Student: The target is the UPF0248 protein PH1212.1, or possibly one domain of it. Its site spans a helical patch, nearby loops and a short stretch of strands.

Target sequence: MRKGTVKEVLAKIKYDPRENENDYYLIIEHRGDYGNVKKIPVNLIELGHGYFFVGETQIPYHRILKVVRKDGRVIWESRKIRK

The starting minibinder, 71 residues long: QEFNAAFRIFQRHYLEAKRQGRLGRLPEFSKLTVEEIEALSPDEADLAYLYLSFKKKGELPKVIAIIEAQQ

Modelled complex:
């Protein structure tokens, strides 16, 4: 399967009627923490051009490390953690 | 009813599109791929993403009605 951008992956999850956004979560860099991550259910986010929203908070896409199904399968992974 | 960031951003871009006479073009966002949305200006891409989100949730008419009522 060809790996798309994180935006393409998230857009499919959010907008494709065959997808259920409740089946997915993000792993993102935690602000100010060295190597710490945060888990955010996809059903809590909305997409934008250069960022996504979690409630009132705008988060740049580059902070996304992984997109993961709730069964544990990683469906997208940032190049910066594949080193 | 709730004024979260997504609603505020949508409202801003919706009203700009309205001012420019571009509201008739909004349904065309449903035909765009992510690549095509990303080729729009940043403001129009934000509008497109939020349009699609509200549309999928079945909230689009309600959100538009709220925005129009505040004018």
């Amino acid at each position: 399967m060809r790996k798309g951008t994180v935006k393409e992956v998230l857009a499919k999850i959010k907008y494709d009627p065959r997808e259920n956004e409740n089946d997915y979560y993000l792993i993102i860099e935690h602000r100010g923490d060295y190597g710490n991550v945060k888990k955010i259910p996809v059903n809590l986010i909305e997409l934008g051009h250069g960022y996504f929203f979690v409630g009132e908070t705008q988060i740049p896409y580059h902070r996304i490390l992984k997109v993961v199904r709730k069964d544990g399968r990683v469906i997208w992974e940032s190049r910066k953690i594949r080193k | 009813q709730e004024f979260n960031a997504a609603f505020r951003i949508f409202q801003r871009h919706y009203l700009e599109a309205k001012r420019q006479g571009r509201l008739g073009r909004l349904p065309e966002f449903s035909k765009l791929t992510v690549e095509e949305i990303e080729a729009l200006s940043p403001d129009e891409a934000d509008l497109a993403y939020l349009y699609l989100s509200f549309k999928k949730k079945g909230e689009l008419p309600k959100v538009i009605a709220i925005i129009e009522a505040q004018q």

How do they meet?

Tutor: Binder helix 1 lies by the target's Phe53 and Glu56, helix 3 by its Lys7 and Glu8, and helix 4 along its Tyr15 and the loop from Glu46 to His49. All structures and binding outcomes here are computed, not measured.

Student: The first round is p.Leu50Tyr/p.Lys57Ala. Binder Leu50 grazes target Glu46 and Leu47, while Lys57 forms a salt bridge with Glu46 near the target's like-charged Lys14. Claim: this variant is a better binder. Agree or disagree?

Tutor: Disagree; it is predicted to bind far worse, with no reliable pose. Losing the salt bridge or crowding in a tyrosine could be responsible. The starting design stays.

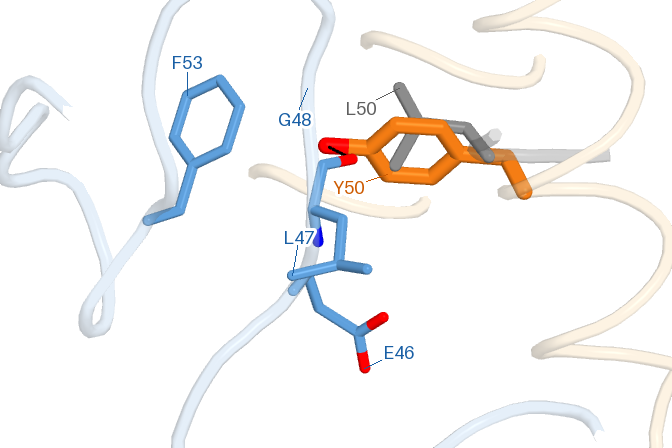
Binder p.Leu50Tyr near target Glu46, Leu47 and Phe53, with the old side chain gray, the new one orange and target residues blue. Here and below, any dashes link polar atoms that lie close in one sampled model; a bond that most other predictions lack is treated as absent in the text.

Student: Binder Ile9 rests against target Phe53. How would binding shift with p.Ile9Val/p.Lys57Pro, which also replaces that bridging lysine?

Tutor: It would likely weaken sharply, and no trustworthy pose is predicted. Proline cannot form the salt bridge and may distort helix 4, though the valine's share is unknown.

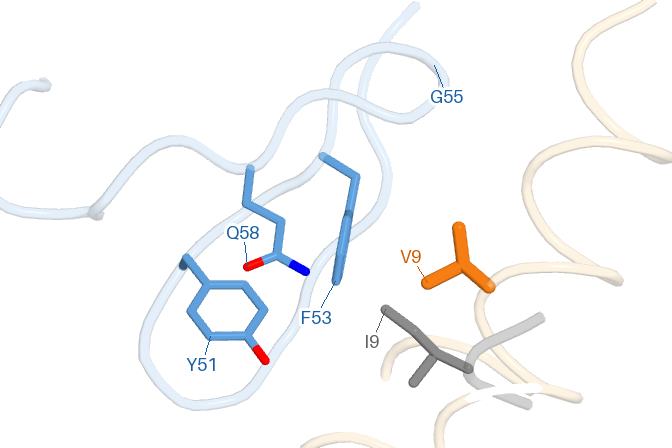
Binder p.Ile9Val beside target Tyr51, Phe53 and Gln58.

Student: Binder Ala5, in helix 1, touches target Glu56. Does p.Ala5Arg make the binder stickier?

Tutor: No, it is modelled as about equally sticky, so alanine stays. Arginine also reaches target Phe53, Gly55 and Gln58, but the cost of confining a flexible, charged side chain may cancel that gain.

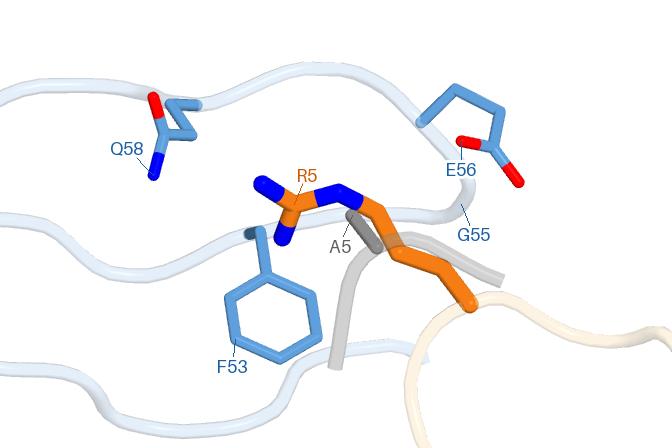
Binder p.Ala5Arg with target Phe53, Gly55, Glu56 and Gln58.

Student: Binder Asp46, in helix 4, lies against target His49 and hydrogen-bonds to its backbone and to target Tyr51. Evaluate p.Asp46Ser: better binder, worse, or equivalent?

Tutor: A worse binder, by prediction. Serine loses both hydrogen bonds and only brushes His49, probably because it is too short to stand in for the carboxylate.

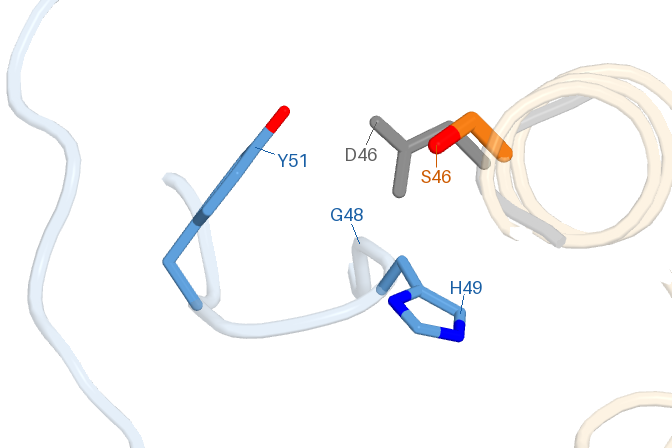
Binder p.Asp46Ser next to target Gly48, His49 and Tyr51.

Student: Back to binder Ala5 and its contact with target Glu56. Will the target be bound less tightly after p.Ala5Leu?

Tutor: No, far more tightly in the prediction, making this the best design so far. Leu5 nestles against target Phe53, Glu56 and Gln58, and its backbone hydrogen-bonds to Glu56. Binder Ala6 also gains contact with target Glu46. Leucine probably covers this patch without arginine's cost of burying a charge.

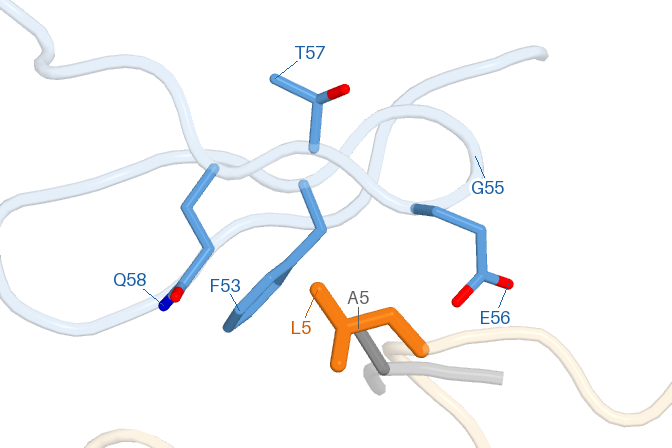
Binder p.Ala5Leu among target Phe53, Glu56 and Gln58.

Student: Binder Leu40 sits in a loop, with no lasting target contact. Give me a call on p.Leu40Lys: keep, cut, or indifferent?

Tutor: Indifferent; predicted binding is flat. Lysine merely skims target His49, apparently too lightly to matter, and is not adopted in this round.

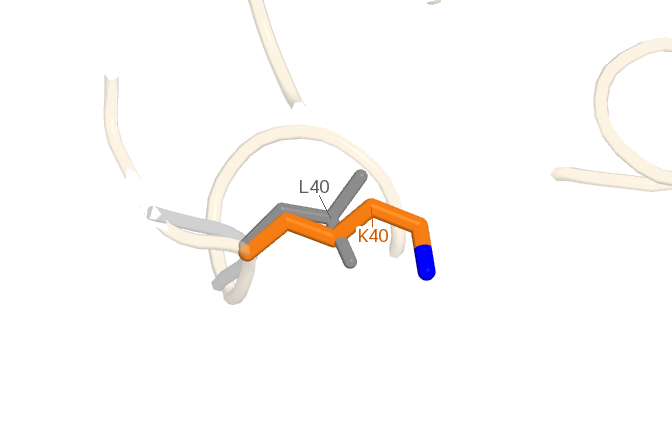
Binder p.Leu40Lys, with no target residue close enough to draw.

Student: Binder Gln70, in helix 5, lacks steady target contact, as Leu40 does. Claim: p.Leu40Lys/p.Gln70Ala beats the best design so far. Agree or disagree?

Tutor: Agree, it is predicted to bind better, and both replacements carry forward. Lys40 again skims target His49, and Ala70 stays off the interface. Since lysine alone is neutral, Ala70 or the combination seems to matter, but the contacts don't explain why.

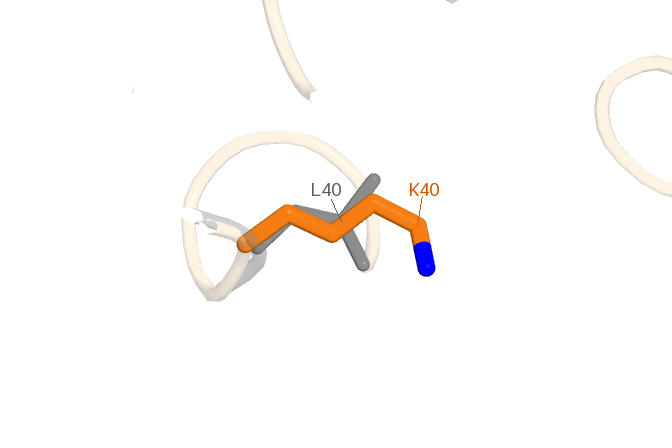
Binder p.Leu40Lys from the paired replacement, with no target residue within drawing range.

Student: Binder Ala6, in helix 1, now touches target Glu46 and Phe53. How would binding shift with p.Ala6Ile?

Tutor: It is expected to weaken greatly. Isoleucine touches the same residues, but binder Leu50 loses its packing against target Glu46. The bulkier, branched side chain probably crowds a space that suits alanine.

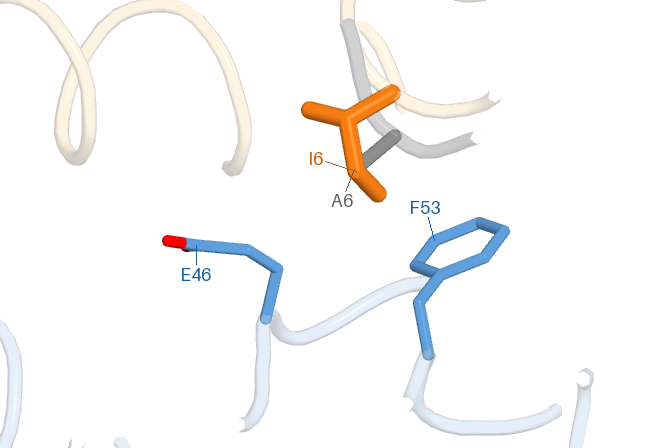
Binder p.Ala6Ile beside target Glu46 and Phe53.

Student: In helix 4, binder Leu52 leans on target Tyr15, and Lys57 pairs with target Glu46. Does p.Leu52Glu/p.Lys57Glu make the binder stickier?

Tutor: No, much less sticky by prediction, without a dependable pose. Plausibly one glutamate spoils a hydrophobic contact and the other repels Glu46, but their effects can't be separated.

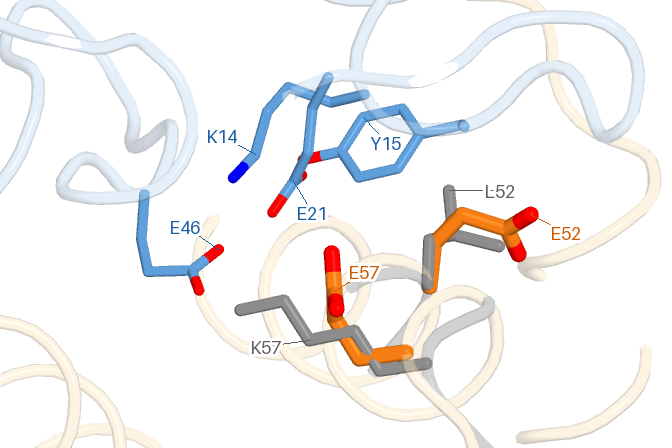
Binder p.Leu52Glu/p.Lys57Glu laid onto the earlier design's pose, with target Lys14, Tyr15, Glu21 and Glu46.

Student: Binder Leu5 contacts target Phe53, Glu56 and Gln58, with backbone hydrogen bonds to Gly55 and Glu56. Binder Lys62, in helix 5, has no steady partner on the target. Evaluate p.Leu5Arg/p.Lys62Glu: better, worse, or equivalent?

Tutor: Far worse, as modelled. Arg5 adds a hydrogen bond to Gln58 but loses the one to Gly55, and binder Ala6 leaves Phe53. Glu62 remains off the interface. Arginine earlier only matches alanine, so losing leucine is the likelier cause, though this round doesn't isolate it.

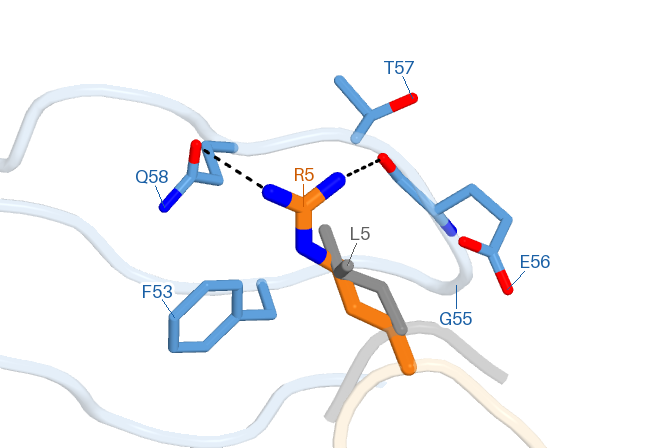
Binder p.Leu5Arg with target Phe53, Gly55, Glu56 and Gln58.

Student: Binder Ile9, in helix 1, still rests on target Phe53. Will the target be bound less tightly after p.Ile9Thr?

Tutor: No, more tightly, the prediction says, and this becomes the best design so far. Thr9 keeps the contact, and binder Leu50 now reaches Phe53 too. The smaller side chain may let both helices settle around the ring.

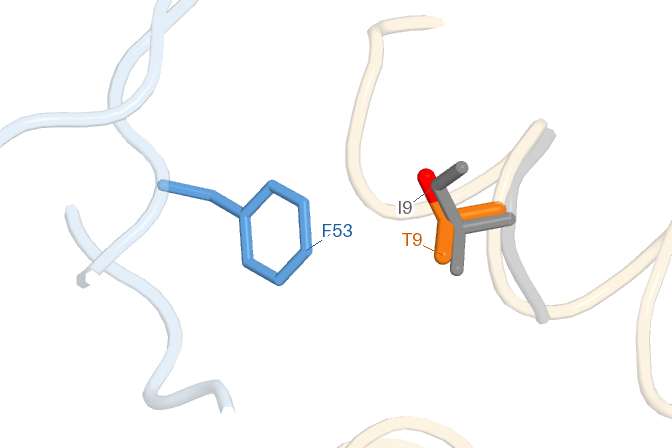
Binder p.Ile9Thr next to target Phe53.

Student: Binder Leu50 now lies against target Glu46 and Phe53. Your call on p.Leu50Asn: keep, cut, or indifferent?

Tutor: Cut; computed binding worsens greatly. Asparagine only grazes target Glu46 and Leu47, and binder Leu5 loses a contact with target Thr57. A polar amide is probably a poor substitute for leucine's hydrophobic surface beside Phe53.

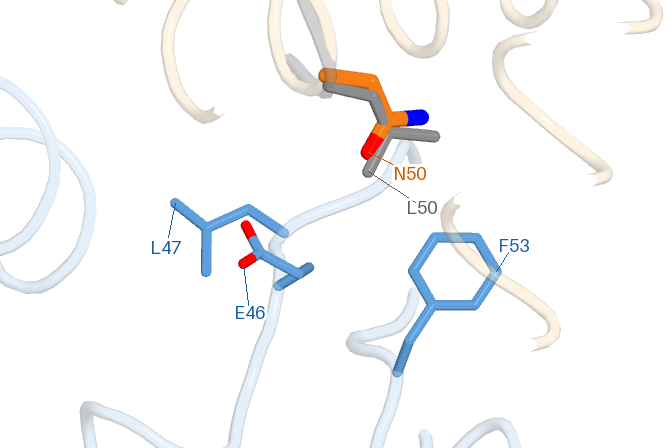
Binder p.Leu50Asn near target Glu46, Leu47 and Phe53.

Student: Binder Lys56, in helix 4, hydrogen-bonds to the backbone of target Lys14 and Asp16 and lies across Tyr15 and Pro17. Claim: p.Lys56Arg beats the best design so far. Agree or disagree?

Tutor: Disagree; predicted binding is about equal, so lysine stays. Arginine preserves those contacts and adds a hydrogen bond to the backbone of target Glu19. Either long, positive donor seems to serve.

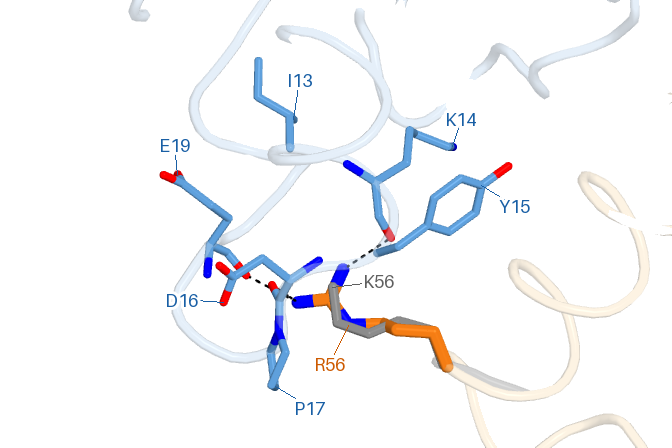
Binder p.Lys56Arg with target Lys14, Tyr15, Asp16, Pro17 and Glu19.

Student: Binder Gly24, in helix 2, and Pro61, in helix 5, make no regular target contact. How would binding shift with p.Gly24Asp/p.Pro61Asp?

Tutor: By prediction it would probably not shift, and neither is adopted. Binder Asp46 regains its hydrogen bond to target Tyr51, but both new aspartates stay off the interface, which likely explains the tie.

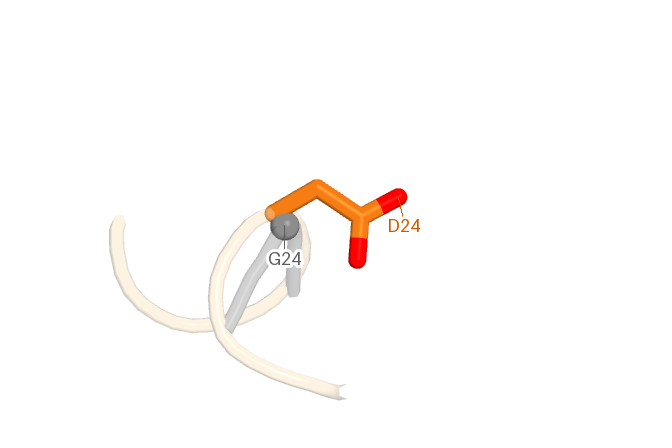
Binder p.Gly24Asp, with no target residue near enough to show.

Student: Binder Ser53, in helix 4, hydrogen-bonds to target Glu46. Does p.Ser53Asn make the binder stickier?

Tutor: No, less sticky in the model. Asparagine keeps that bond and adds packing, but binder Leu5 loses its backbone bond to target Gly55, Leu50 leaves target Glu46, and Lys56 leaves target Pro17. The extra bulk may nudge the binder out of place.

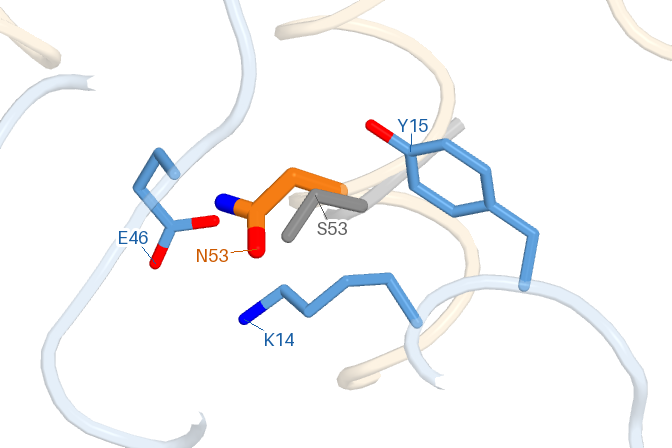
Binder p.Ser53Asn beside target Lys14, Tyr15 and Glu46.

Student: Binder Leu5 currently touches target Phe53, Glu56, Thr57 and Gln58, and makes its backbone hydrogen bonds. Evaluate p.Leu5Phe: better, worse, or equivalent?

Tutor: A worse binder, as computed. Phenylalanine touches target Phe53, Gly55 and Glu56 but gives up Thr57, Gln58 and the backbone bonds. Its rigid ring apparently fits less well, suggesting that shape matters alongside hydrophobicity.

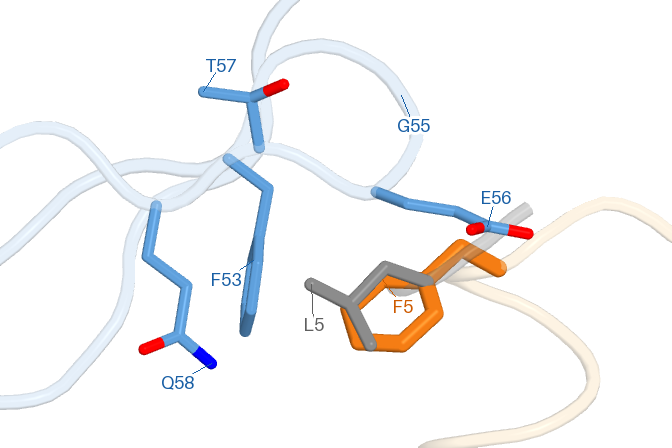
Binder p.Leu5Phe among target Phe53, Gly55, Glu56, Thr57 and Gln58.

Student: Binder Asn4, a loop residue, just brushes target Gly55 and Glu56. Will the target be bound less tightly after p.Asn4Leu?

Tutor: No, about equally tightly by prediction, so asparagine stays. Leu4 settles against Glu56 while binder Leu5 loses its backbone bond to that residue, perhaps an even trade.

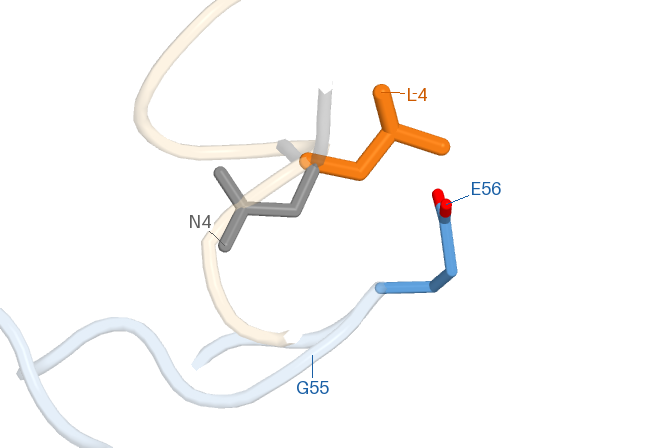
Binder p.Asn4Leu near target Gly55 and Glu56.

Student: Binder Glu38, in helix 3, forms a salt bridge with target Lys7, and Lys56 bonds to the target backbone at Lys14 and Asp16. Your call on p.Glu38Asn/p.Lys56Phe: keep, cut, or indifferent?

Tutor: Cut; predicted binding falls steeply. Asn38 still touches Lys7 but trades the salt bridge for a hydrogen bond. Phe56 lies against target Lys14, Tyr15 and Pro17, yet its ring cannot make lysine's hydrogen bonds. Binder Leu5 also loses its bond to target Glu56. Either replacement could account for the drop.

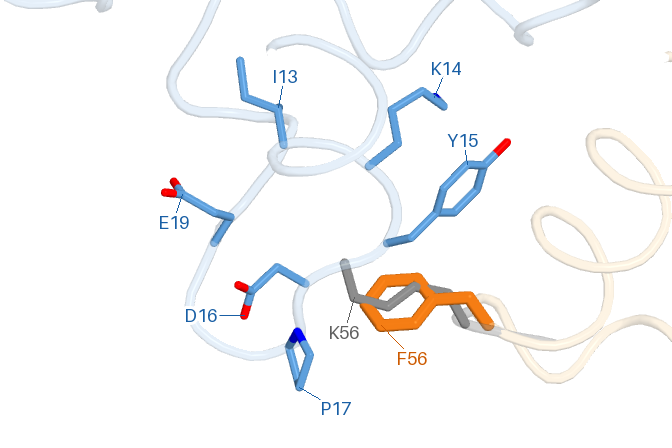
Binder p.Lys56Phe with target Lys14, Tyr15, Asp16 and Pro17.

Student: Which design is best overall?

Tutor: The one carrying p.Ala5Leu/p.Ile9Thr/p.Leu40Lys/p.Gln70Ala. It is predicted to bind far better than the start, with a confidently modelled interface.

Its sequence: QEFNLAFRTFQRHYLEAKRQGRLGRLPEFSKLTVEEIEAKSPDEADLAYLYLSFKKKGELPKVIAIIEAAQ

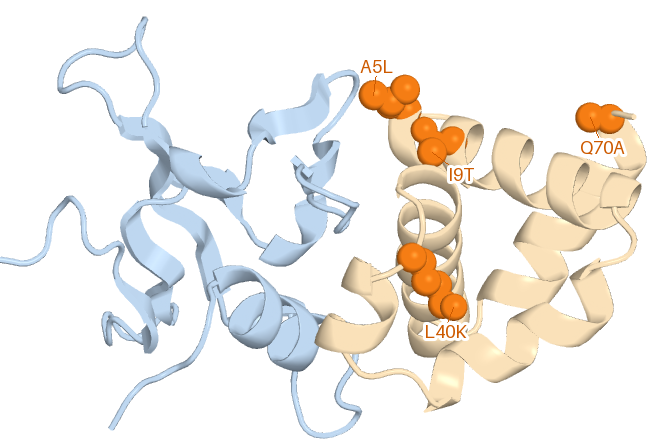
The whole final complex, with the target pale blue, the binder pale orange and side chains that differ from the start as orange spheres.

Student: So what does this target want from a binder?

Tutor: The predictions favor closely fitted packing around target Phe53. On the binder, that means leucine at position 5, a small alanine at 6, threonine over isoleucine at 9, and a hydrophobic leucine at 50.

They also favor polar anchors of the proper length along binder helix 4: aspartate at 46 for the backbone of target His49, a compact serine at 53 for target Glu46, and lysine or arginine at 56 for the target backbone at Lys14 and Asp16.

Binder Lys57 and Glu38, paired with target Glu46 and Lys7, look worth preserving, as does binder Leu52 against target Tyr15, although that evidence comes only from double replacements. The model also places binder Tyr49 against target Tyr15, Leu47 and Gly48, and binder Arg8 in a salt bridge with target Glu56, but no round tests them.

The predictions argue against extra bulk at binder positions 6 and 53, arginine or phenylalanine in place of Leu5, a shorter side chain at 46, and a small polar one at 50. An added contact alone is no reason to keep a replacement, especially when it disturbs contacts elsewhere.